Designing a minibinder against ribosomal protein bS6

The target was bS6, a protein of the small ribosomal subunit, from Thermotogae. Its sequence: MSEKRIYETMFIVSPELPDEAREAIAEKVKRYIEERVEGTIEQFDRWGMRKLAYRVRKGFTEGDYTVVLFRADPEKVNSLERLYNITPEIFRWQTFRREDLEKEEKKARKKAAEAVVTEVIETPQAEEQNEKSGVSSEISQKTTTEPSVEE

The starting design was a 92-residue minibinder with three helices: NEFEDLSEEERRELIREMRENLREFIRAVRRYRRTGEYDPDFFGGPKENLSRAEIIRVMYYIYLELQDFHDEFGLYDPELEEIERWLRENYQ

Backbone model:
């Protein structure tokens, strides 16, 4: 069973559409992430009309940006690119994994586990059942000494 | 792919425009690093008061768009490498 990862996707909708139509396209992507990617939306940010880094062939200098943060199975995320490819109103997109947020979350869980182990170890008579938790404390200490900024 | 059907003239014009945008992007990032000033007219984006993290995220997306263009057309700029490194180190 694959563990869900944290992803961020940005897509740009045609400025030729009225605002309601652009909103509908963004909602279509949101539903696709939820239903077909089977992802859990964490943030859904309509950034709105922004200057493009470079214009498209039709002369657009702006586009309607949306940024979505979500959790999903890595094996299912690739289907999102297929949606973008068949949605002509979306002309640019970027999707990447937020490993920085995953590391922060893992670190927070490790600290919480260490706190639980500390409370249990102060009760010696329960130590037999909690000895396995004490081992977790040692493992957490190793992970804590590894500052990673991979991104 | 928006680049597949370009005429040779269209390709030259796009490359010219992109190089100009790249130079403007590099200057804008360096100005932000020096002064804290984010130019919404240049970068676009939300008008709300953006946090430092949000501003760097916007700049990172602009970098990624420019990088896709560089990869497609084989362009290279060593100043962009320094900017990319700074953005990666500061983006959260």
């Amino acid at each position: 069973m694959s563990e869900k990862r944290i992803y961020e996707t940005m897509f740009i909708v045609s400025p030729e559409l009225p605002d309601e139509a652009r909103e509908a396209i963004a909602e279509k992507v949101k539903r696709y992430i939820e239903e077909r990617v089977e992802g859990t939306i964490e943030q859904f940010d309509r950034w709105g009309m922004r200057k493009l880094a470079y214009r498209v062939r039709k002369g657009f200098t702006e586009g309607d940006y949306t940024v979505v943060l979500f959790r999903a199975d890595p094996e299912k995320v690739n289907s999102l690119e297929r949606l973008y490819n068949i949605t002509p109103e979306i002309f640019r997109w970027q999707t990447f994994r937020r490993e920085d947020l995953e590391k922060e979350e893992k670190k927070a869980r490790k600290k919480a586990a260490e706190a639980v182990v500390t409370e249990v170890i102060e009760t010696p008579q329960a130590e037999e059942q909690n000895e396995k938790s004490g081992v977790s404390s040692e493992i957490s200490q190793k992970t804590t000494t590894e500052p990673s900024v991979e991104e | 792919n928006e680049f597949e059907d370009l005429s040779e003239e269209e390709r030259r014009e796009l490359i010219r425009e992109m190089r100009e945008n790249l130079r403007e992007f590099i200057r804008a990032v360096r100005r932000y690093r020096r002064t804290g000033e984010y130019d919404p007219d240049f970068f676009g984006g939300p008008k709300e008061n953006l946090s430092r993290a949000e501003i760097i995220r916007v700049m990172y997306y602009i970098y990624l768009e420019l990088q896709d263009f560089h990869d497609e057309f084989g362009l290279y700029d060593p100043e962009l490498e320094e900017i990319e490194r700074w953005l990666r180190e500061n983006y959260q």

The site spanned a face of the target's strands, including E8, M10, W47, R50, K51, Y65, R92 and F96, and an adjoining loop from L52 to R57. The binder's second helix lay across the strands, while its first helix and N-terminus met the loop.

All structures and effects described here were computed, and none was measured in an experiment. Each variant was made from, and compared with, the best design so far, called the reference. Mutations always refer to the binder.

Variant 1. Under G45S/L66F, predicted affinity for the target went up. In helix 2, F66 rested against target A53 as leucine had, and its larger ring may have covered that small residue better. Loop position 45 only grazed the target before and after. Elsewhere, binder E4, L14 and F42 gained contacts with target R57, R55 and K51, respectively. The mutations' contributions could not be separated, and both entered the reference.

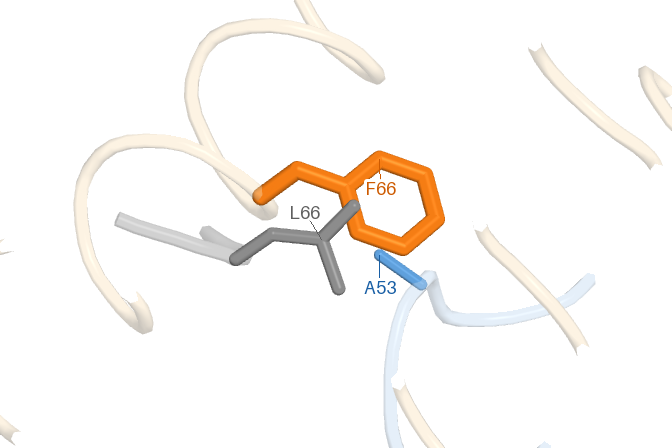
L66F beside target A53, with the old side chain in gray, the new one in orange and the target in blue. Throughout, dashed lines are the polar contacts of just the one model drawn; the description keeps to bonds found in a majority of the models.

Variant 2. As a result of E10F/Y38L/Y61F, predicted affinity was essentially neither gained nor lost. In helix 2, F61 gave up tyrosine's hydrogen bond to target E8 but kept a ring against M10, V67 and F96. Binder F10 traded a salt bridge with target R57 for contact with R55, and binder L38 reached target W47. Gains may have offset losses, and the reference stayed unchanged.

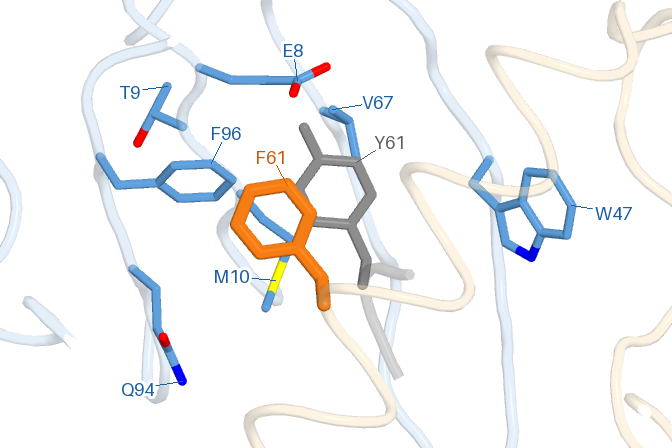
Y61F among target E8, M10, W47, V67 and F96.

Variant 3. The change was E17Q/L64R, and the computed verdict was destabilizing for binding. Q17, in helix 1, still touched target R55 but lacked the charge for a salt bridge. R64, in helix 2, stayed against target F96 but lost leucine's contacts with Q94. Either loss could have contributed, and neither mutation was kept.

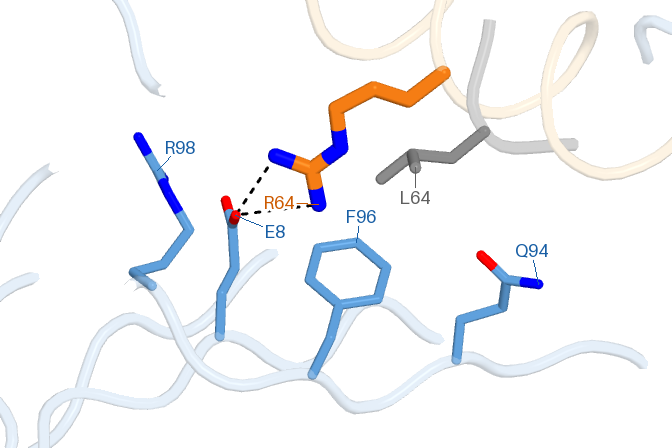
L64R near target Q94, F96 and R98.

Variant 4. Taken alone, P46L was predicted to bind less tightly than the reference. The loop proline had no lasting target contact, whereas leucine reached target W47, but binder F42 lost its hold on target K51. Proline restricts the backbone, so its value may have lain in shaping the loop.

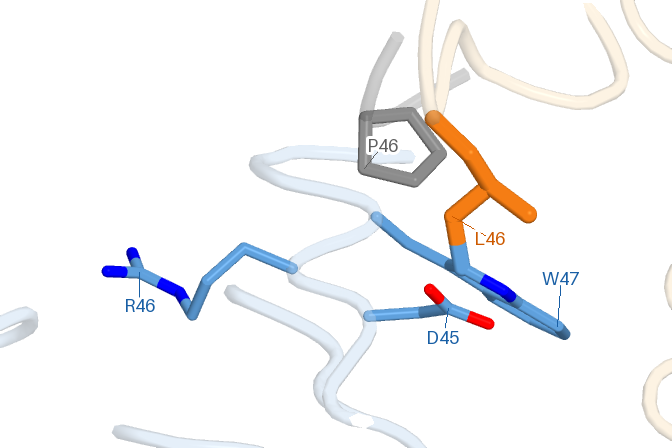
P46L near target D45, R46 and W47, with the old binder laid onto the new pose.

Variant 5. Under Y60S/F66L/F69A, modelled affinity went down. All three mutations removed aromatic rings from helix 2. S60 no longer reached target F96, while the smaller L66 and A69 still met target A53 and Y54. Less buried surface was a plausible cause, and the reference kept its rings.

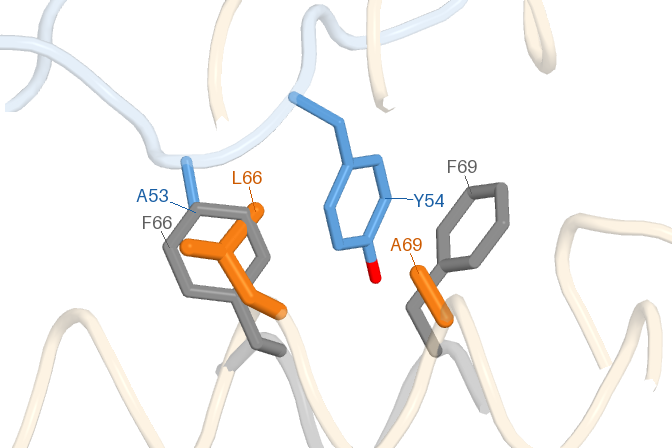
F66L and F69A beside target A53 and Y54.

Variant 6. As a result of G44D/Y61N/E65L, a great deal of predicted affinity was lost. The binder could not be placed reliably, so its new contacts were unknown. In the reference, Y61 had lain across the target's strands and hydrogen-bonded to E8, while binder E65 had bonded to target Y65 and R92. Losing these probably mattered, though replacing the flexible loop residue G44 may also have hurt.

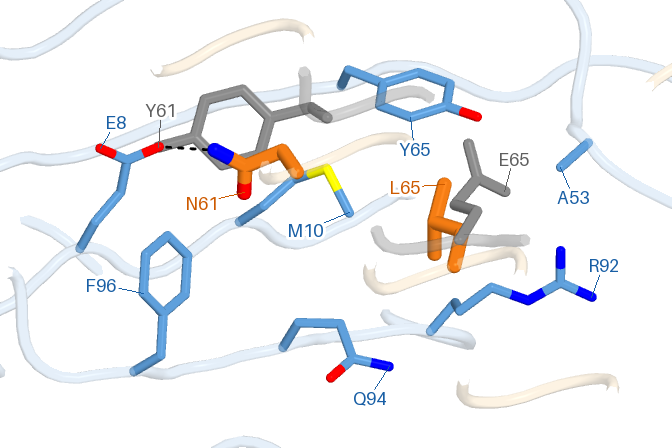
E65L and Y61N with target E8, M10, Y65, R92 and F96.

Variant 7. For L14P/E65L, the computed verdict was strongly destabilizing for binding, again without a trustworthy pose. Leucine at 65 could not replace glutamate's salt bridge to target R92. Binder L14 had leaned on target R55, and proline there risked breaking helix 1. Both this variant and the last carried E65L, but neither isolated it.

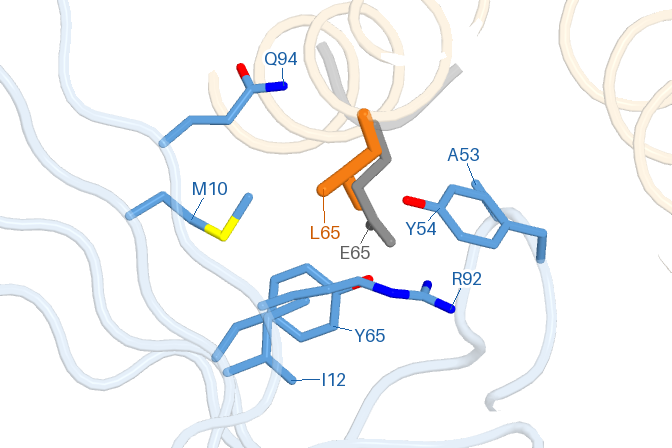
E65L near target A53, Y65 and R92, with the variant laid onto the earlier design's pose.

Variant 8. Taken as a whole, E10W/R57K/Y91M was expected to bind less tightly than the reference. In helix 2, K57 kept arginine's salt bridge to target E8 but not the one to D45. In helix 3, M91 lost tyrosine's contacts with target E8 and R98. Binder W10 settled against target R55, giving up glutamate's bridge to target R57. Each mutation removed a polar link, which may explain the decline.

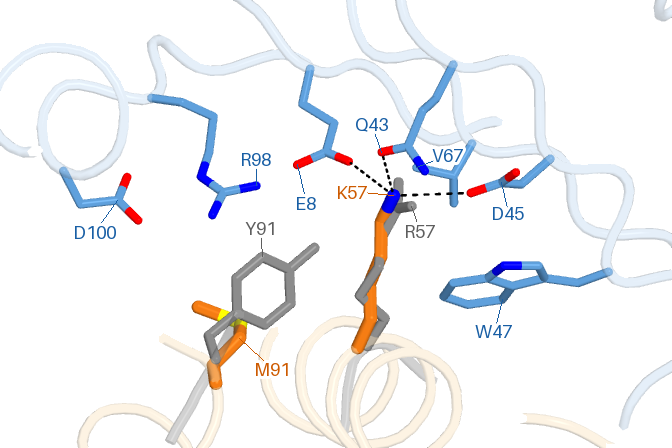
R57K and Y91M with target E8, D45, W47 and R98.

Variant 9. Under E2V, predicted affinity fell. Near the N-terminus, E2 had formed a salt bridge with target R92, whereas valine merely brushed target R57. Binder E4, D5 and E10 also lost their bonds to that R57, suggesting that the glutamate helped hold the whole segment in place.

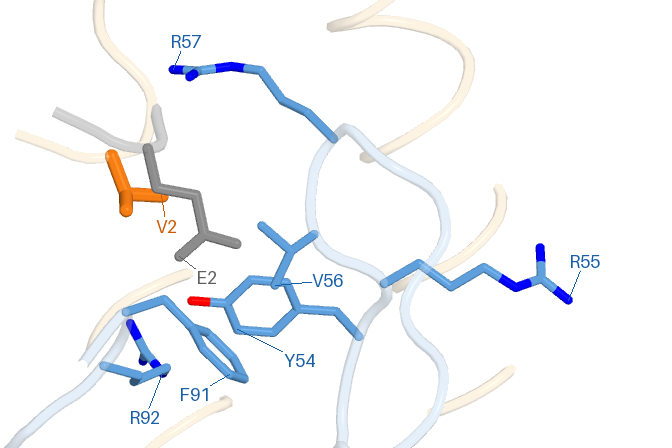
E2V near target Y54, R57 and R92.

Variant 10. As a result of S45P, predicted affinity was gained. Serine had only skimmed target W47, and proline made similarly faint contact with W47 and R50, so the contacts did not explain the gain. Proline may have stiffened the binder's loop in a useful shape. It was carried into the reference.

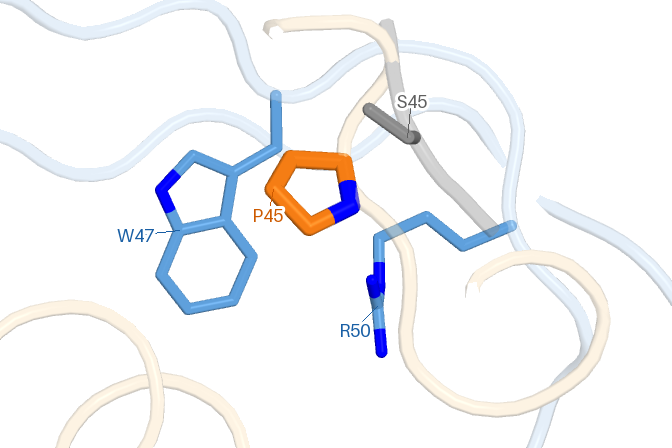
S45P beside target W47 and R50.

Variant 11. The change was V58R/I62S/E79D, and the computed verdict was strongly stabilizing for binding. In helix 2, R58 kept valine's contact with target W47 and added a backbone hydrogen bond with R50. Binder S62 also hydrogen-bonded to target R50, which isoleucine had hardly reached, and the backbone of binder D41 paired with that of target K51. Position 79, in helix 3, stayed out of steady contact. The new polar links were the likeliest cause, though no mutation was tested alone. All three joined the reference.

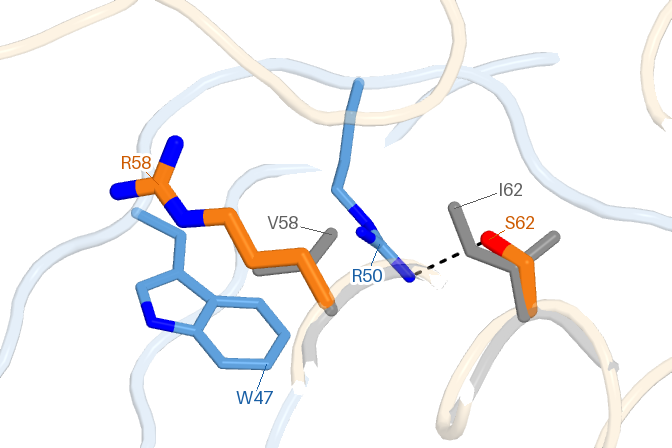
V58R and I62S beside target W47 and R50, with the old binder laid onto the new pose.

Variant 12. On its own, E65W was predicted to bind far less tightly than the reference. Tryptophan spread over target I12, L52, A53, Y54 and R92 and still hydrogen-bonded to Y65. However, it lost glutamate's salt bridge to R92 and hydrogen bond to the A53 backbone. Broader contact apparently could not replace those interactions.

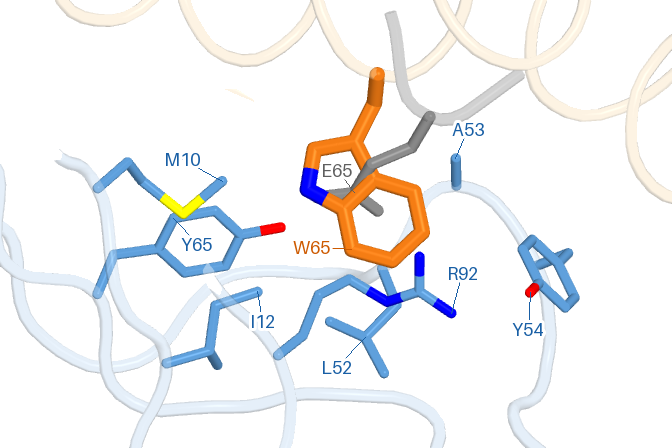
E65W among target I12, A53, Y54, Y65 and R92.

Variant 13. Under L14I/K47P/I83A, modelled affinity dropped. I14 made only slight contact with target R55, where leucine had sat firmly, and loop residue P47 lost lysine's salt bridge to target D45. Position 83 had no lasting target contact either way, so any effect there was probably on the binder's fold. None was kept.

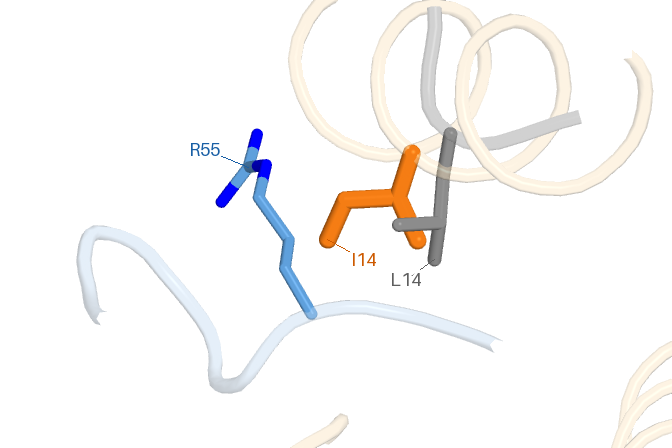
L14I beside target R55.

Variant 14. As a result of E65Y, predicted affinity was lost. Tyrosine lay against target L52, A53, Y54 and R92 without any of glutamate's polar bonds, and the binder shifted. Binder D68 picked up a salt bridge to target R92 while binder E2 lost its own. As with tryptophan, a ring seemed a poor substitute for the carboxylate.

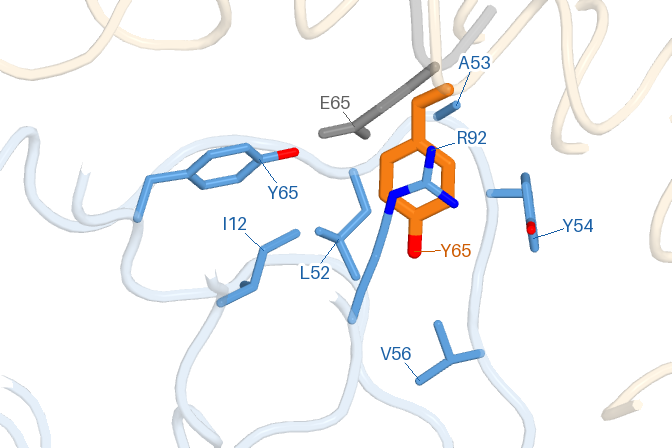
E65Y among target L52, A53, Y54, Y65 and R92.

Variant 15. For K47I/R58N, the computed verdict was strongly destabilizing for binding. I47 touched target R50 in place of lysine's salt bridge to D45. The shorter N58 still met target W47 but lost the backbone hydrogen bond with R50. The binder moved, and its L14 and E17 no longer rested on target R55, suggesting that the lost bonds had helped set its position.

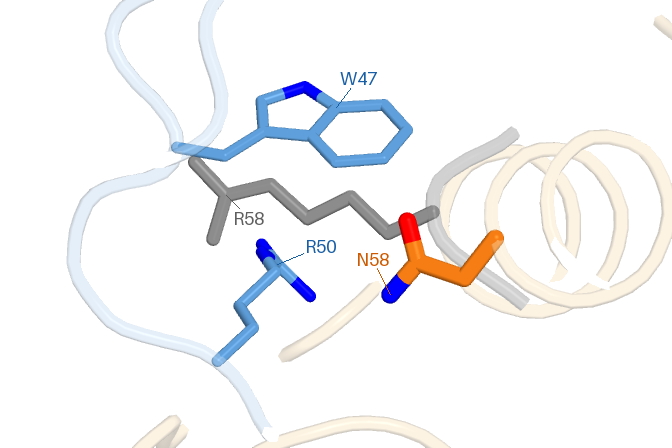
R58N beside target W47 and R50.

Variant 16. Taken together, R57L/R58K was expected to bind much less tightly than the reference. Binder L57 stayed against target W47 but lost the salt bridge to E8 and hydrogen bond to Q43. K58 preserved the kinds of contact that arginine had made. That pointed to position 57, although a cost from lysine could not be excluded.

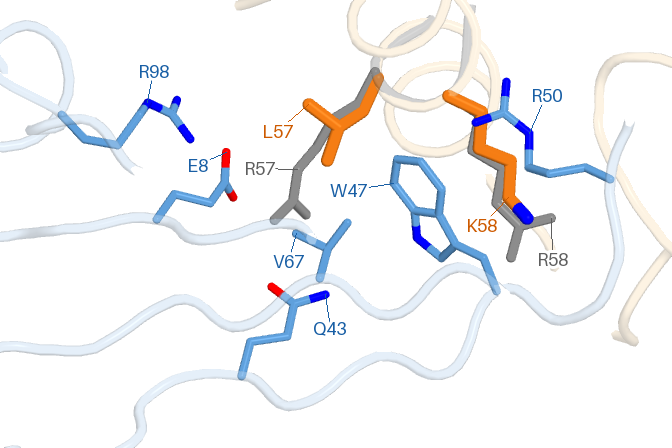
R57L and R58K with target E8, Q43, W47 and R50.

Variant 17. Under F3D/S62T, predicted affinity went down. Near the N-terminus, F3 had rested on target Y54, whereas aspartate lay against target R57. T62 retained the hydrogen bond to target R50, but the pose shifted, and binder D41 lost its backbone pairing with target K51. Either the missing ring or threonine's extra methyl group could have moved the binder.

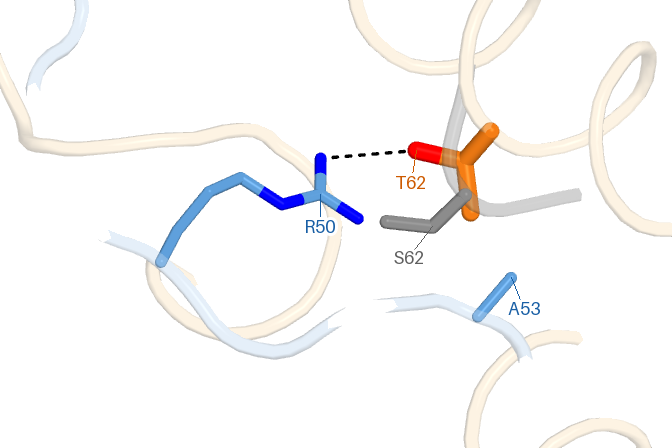
S62T beside target R50 and A53.

Variant 18. As a result of D41Y/Y61E/Q92V, much predicted affinity was lost. E61 gave up tyrosine's contact with target F96 and put a negative charge beside target E8, its former hydrogen-bond partner. Binder Y41 kept the backbone pairing with target K51, and position 92 had no steady contact before or after. Y61E was therefore the most plausible cause.

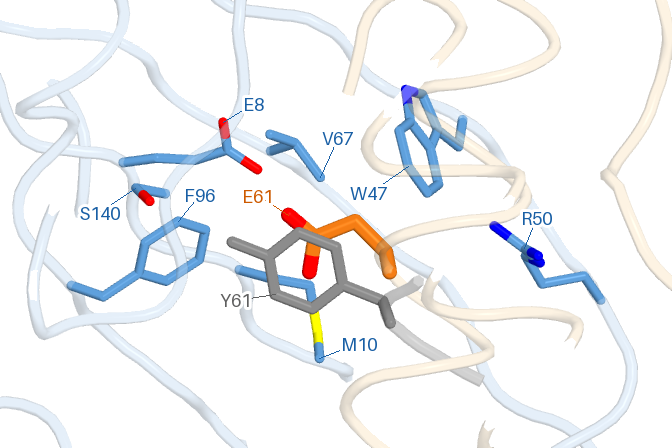
Y61E among target E8, M10, W47 and F96.

The best design overall was variant 11, which differed from the start by G45P/V58R/I62S/L66F/E79D. It was predicted to bind far better than the start, with a confidently modelled interface. Its sequence: NEFEDLSEEERRELIREMRENLREFIRAVRRYRRTGEYDPDFFGPPKENLSRAEIIRRMYYSYLEFQDFHDEFGLYDPDLEEIERWLRENYQ

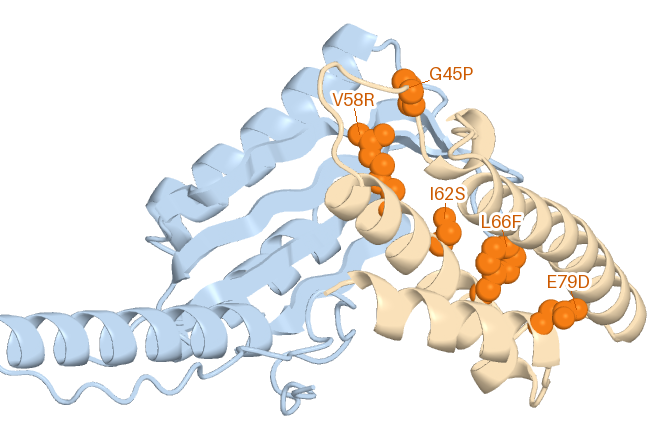
The final complex, with the target in pale blue, the binder in pale orange and the side chains that differ from the start as orange spheres.

Against this target, the predictions favored an interface carried by helix 2, with polar groups matched to specific partners. Glutamate at 65 served target R92, Y65 and the A53 backbone, and arginine at 57 served target E8 and Q43. Arginine at 58 and serine at 62, favored as a pair, engaged target R50. Aromatic rings suited position 61, over target M10 and F96, and positions 66 and 69, against target A53 and Y54. Apart from position 65, these preferences were inferred from combined mutations.

Outside that helix, single mutations supported glutamate at 2, opposite target R92, and prolines at 45 and 46, probably for loop shape. Less direct evidence favored binder F3 against target Y54, binder L14 and E17 against target R55, and binder K47 opposite target D45. The predictions argued against aromatic or hydrophobic residues at 65, an acid at 61, and shorter uncharged side chains at 57 and 58. More generally, they disfavored giving up a well-placed salt bridge or hydrogen bond merely to touch more of the target.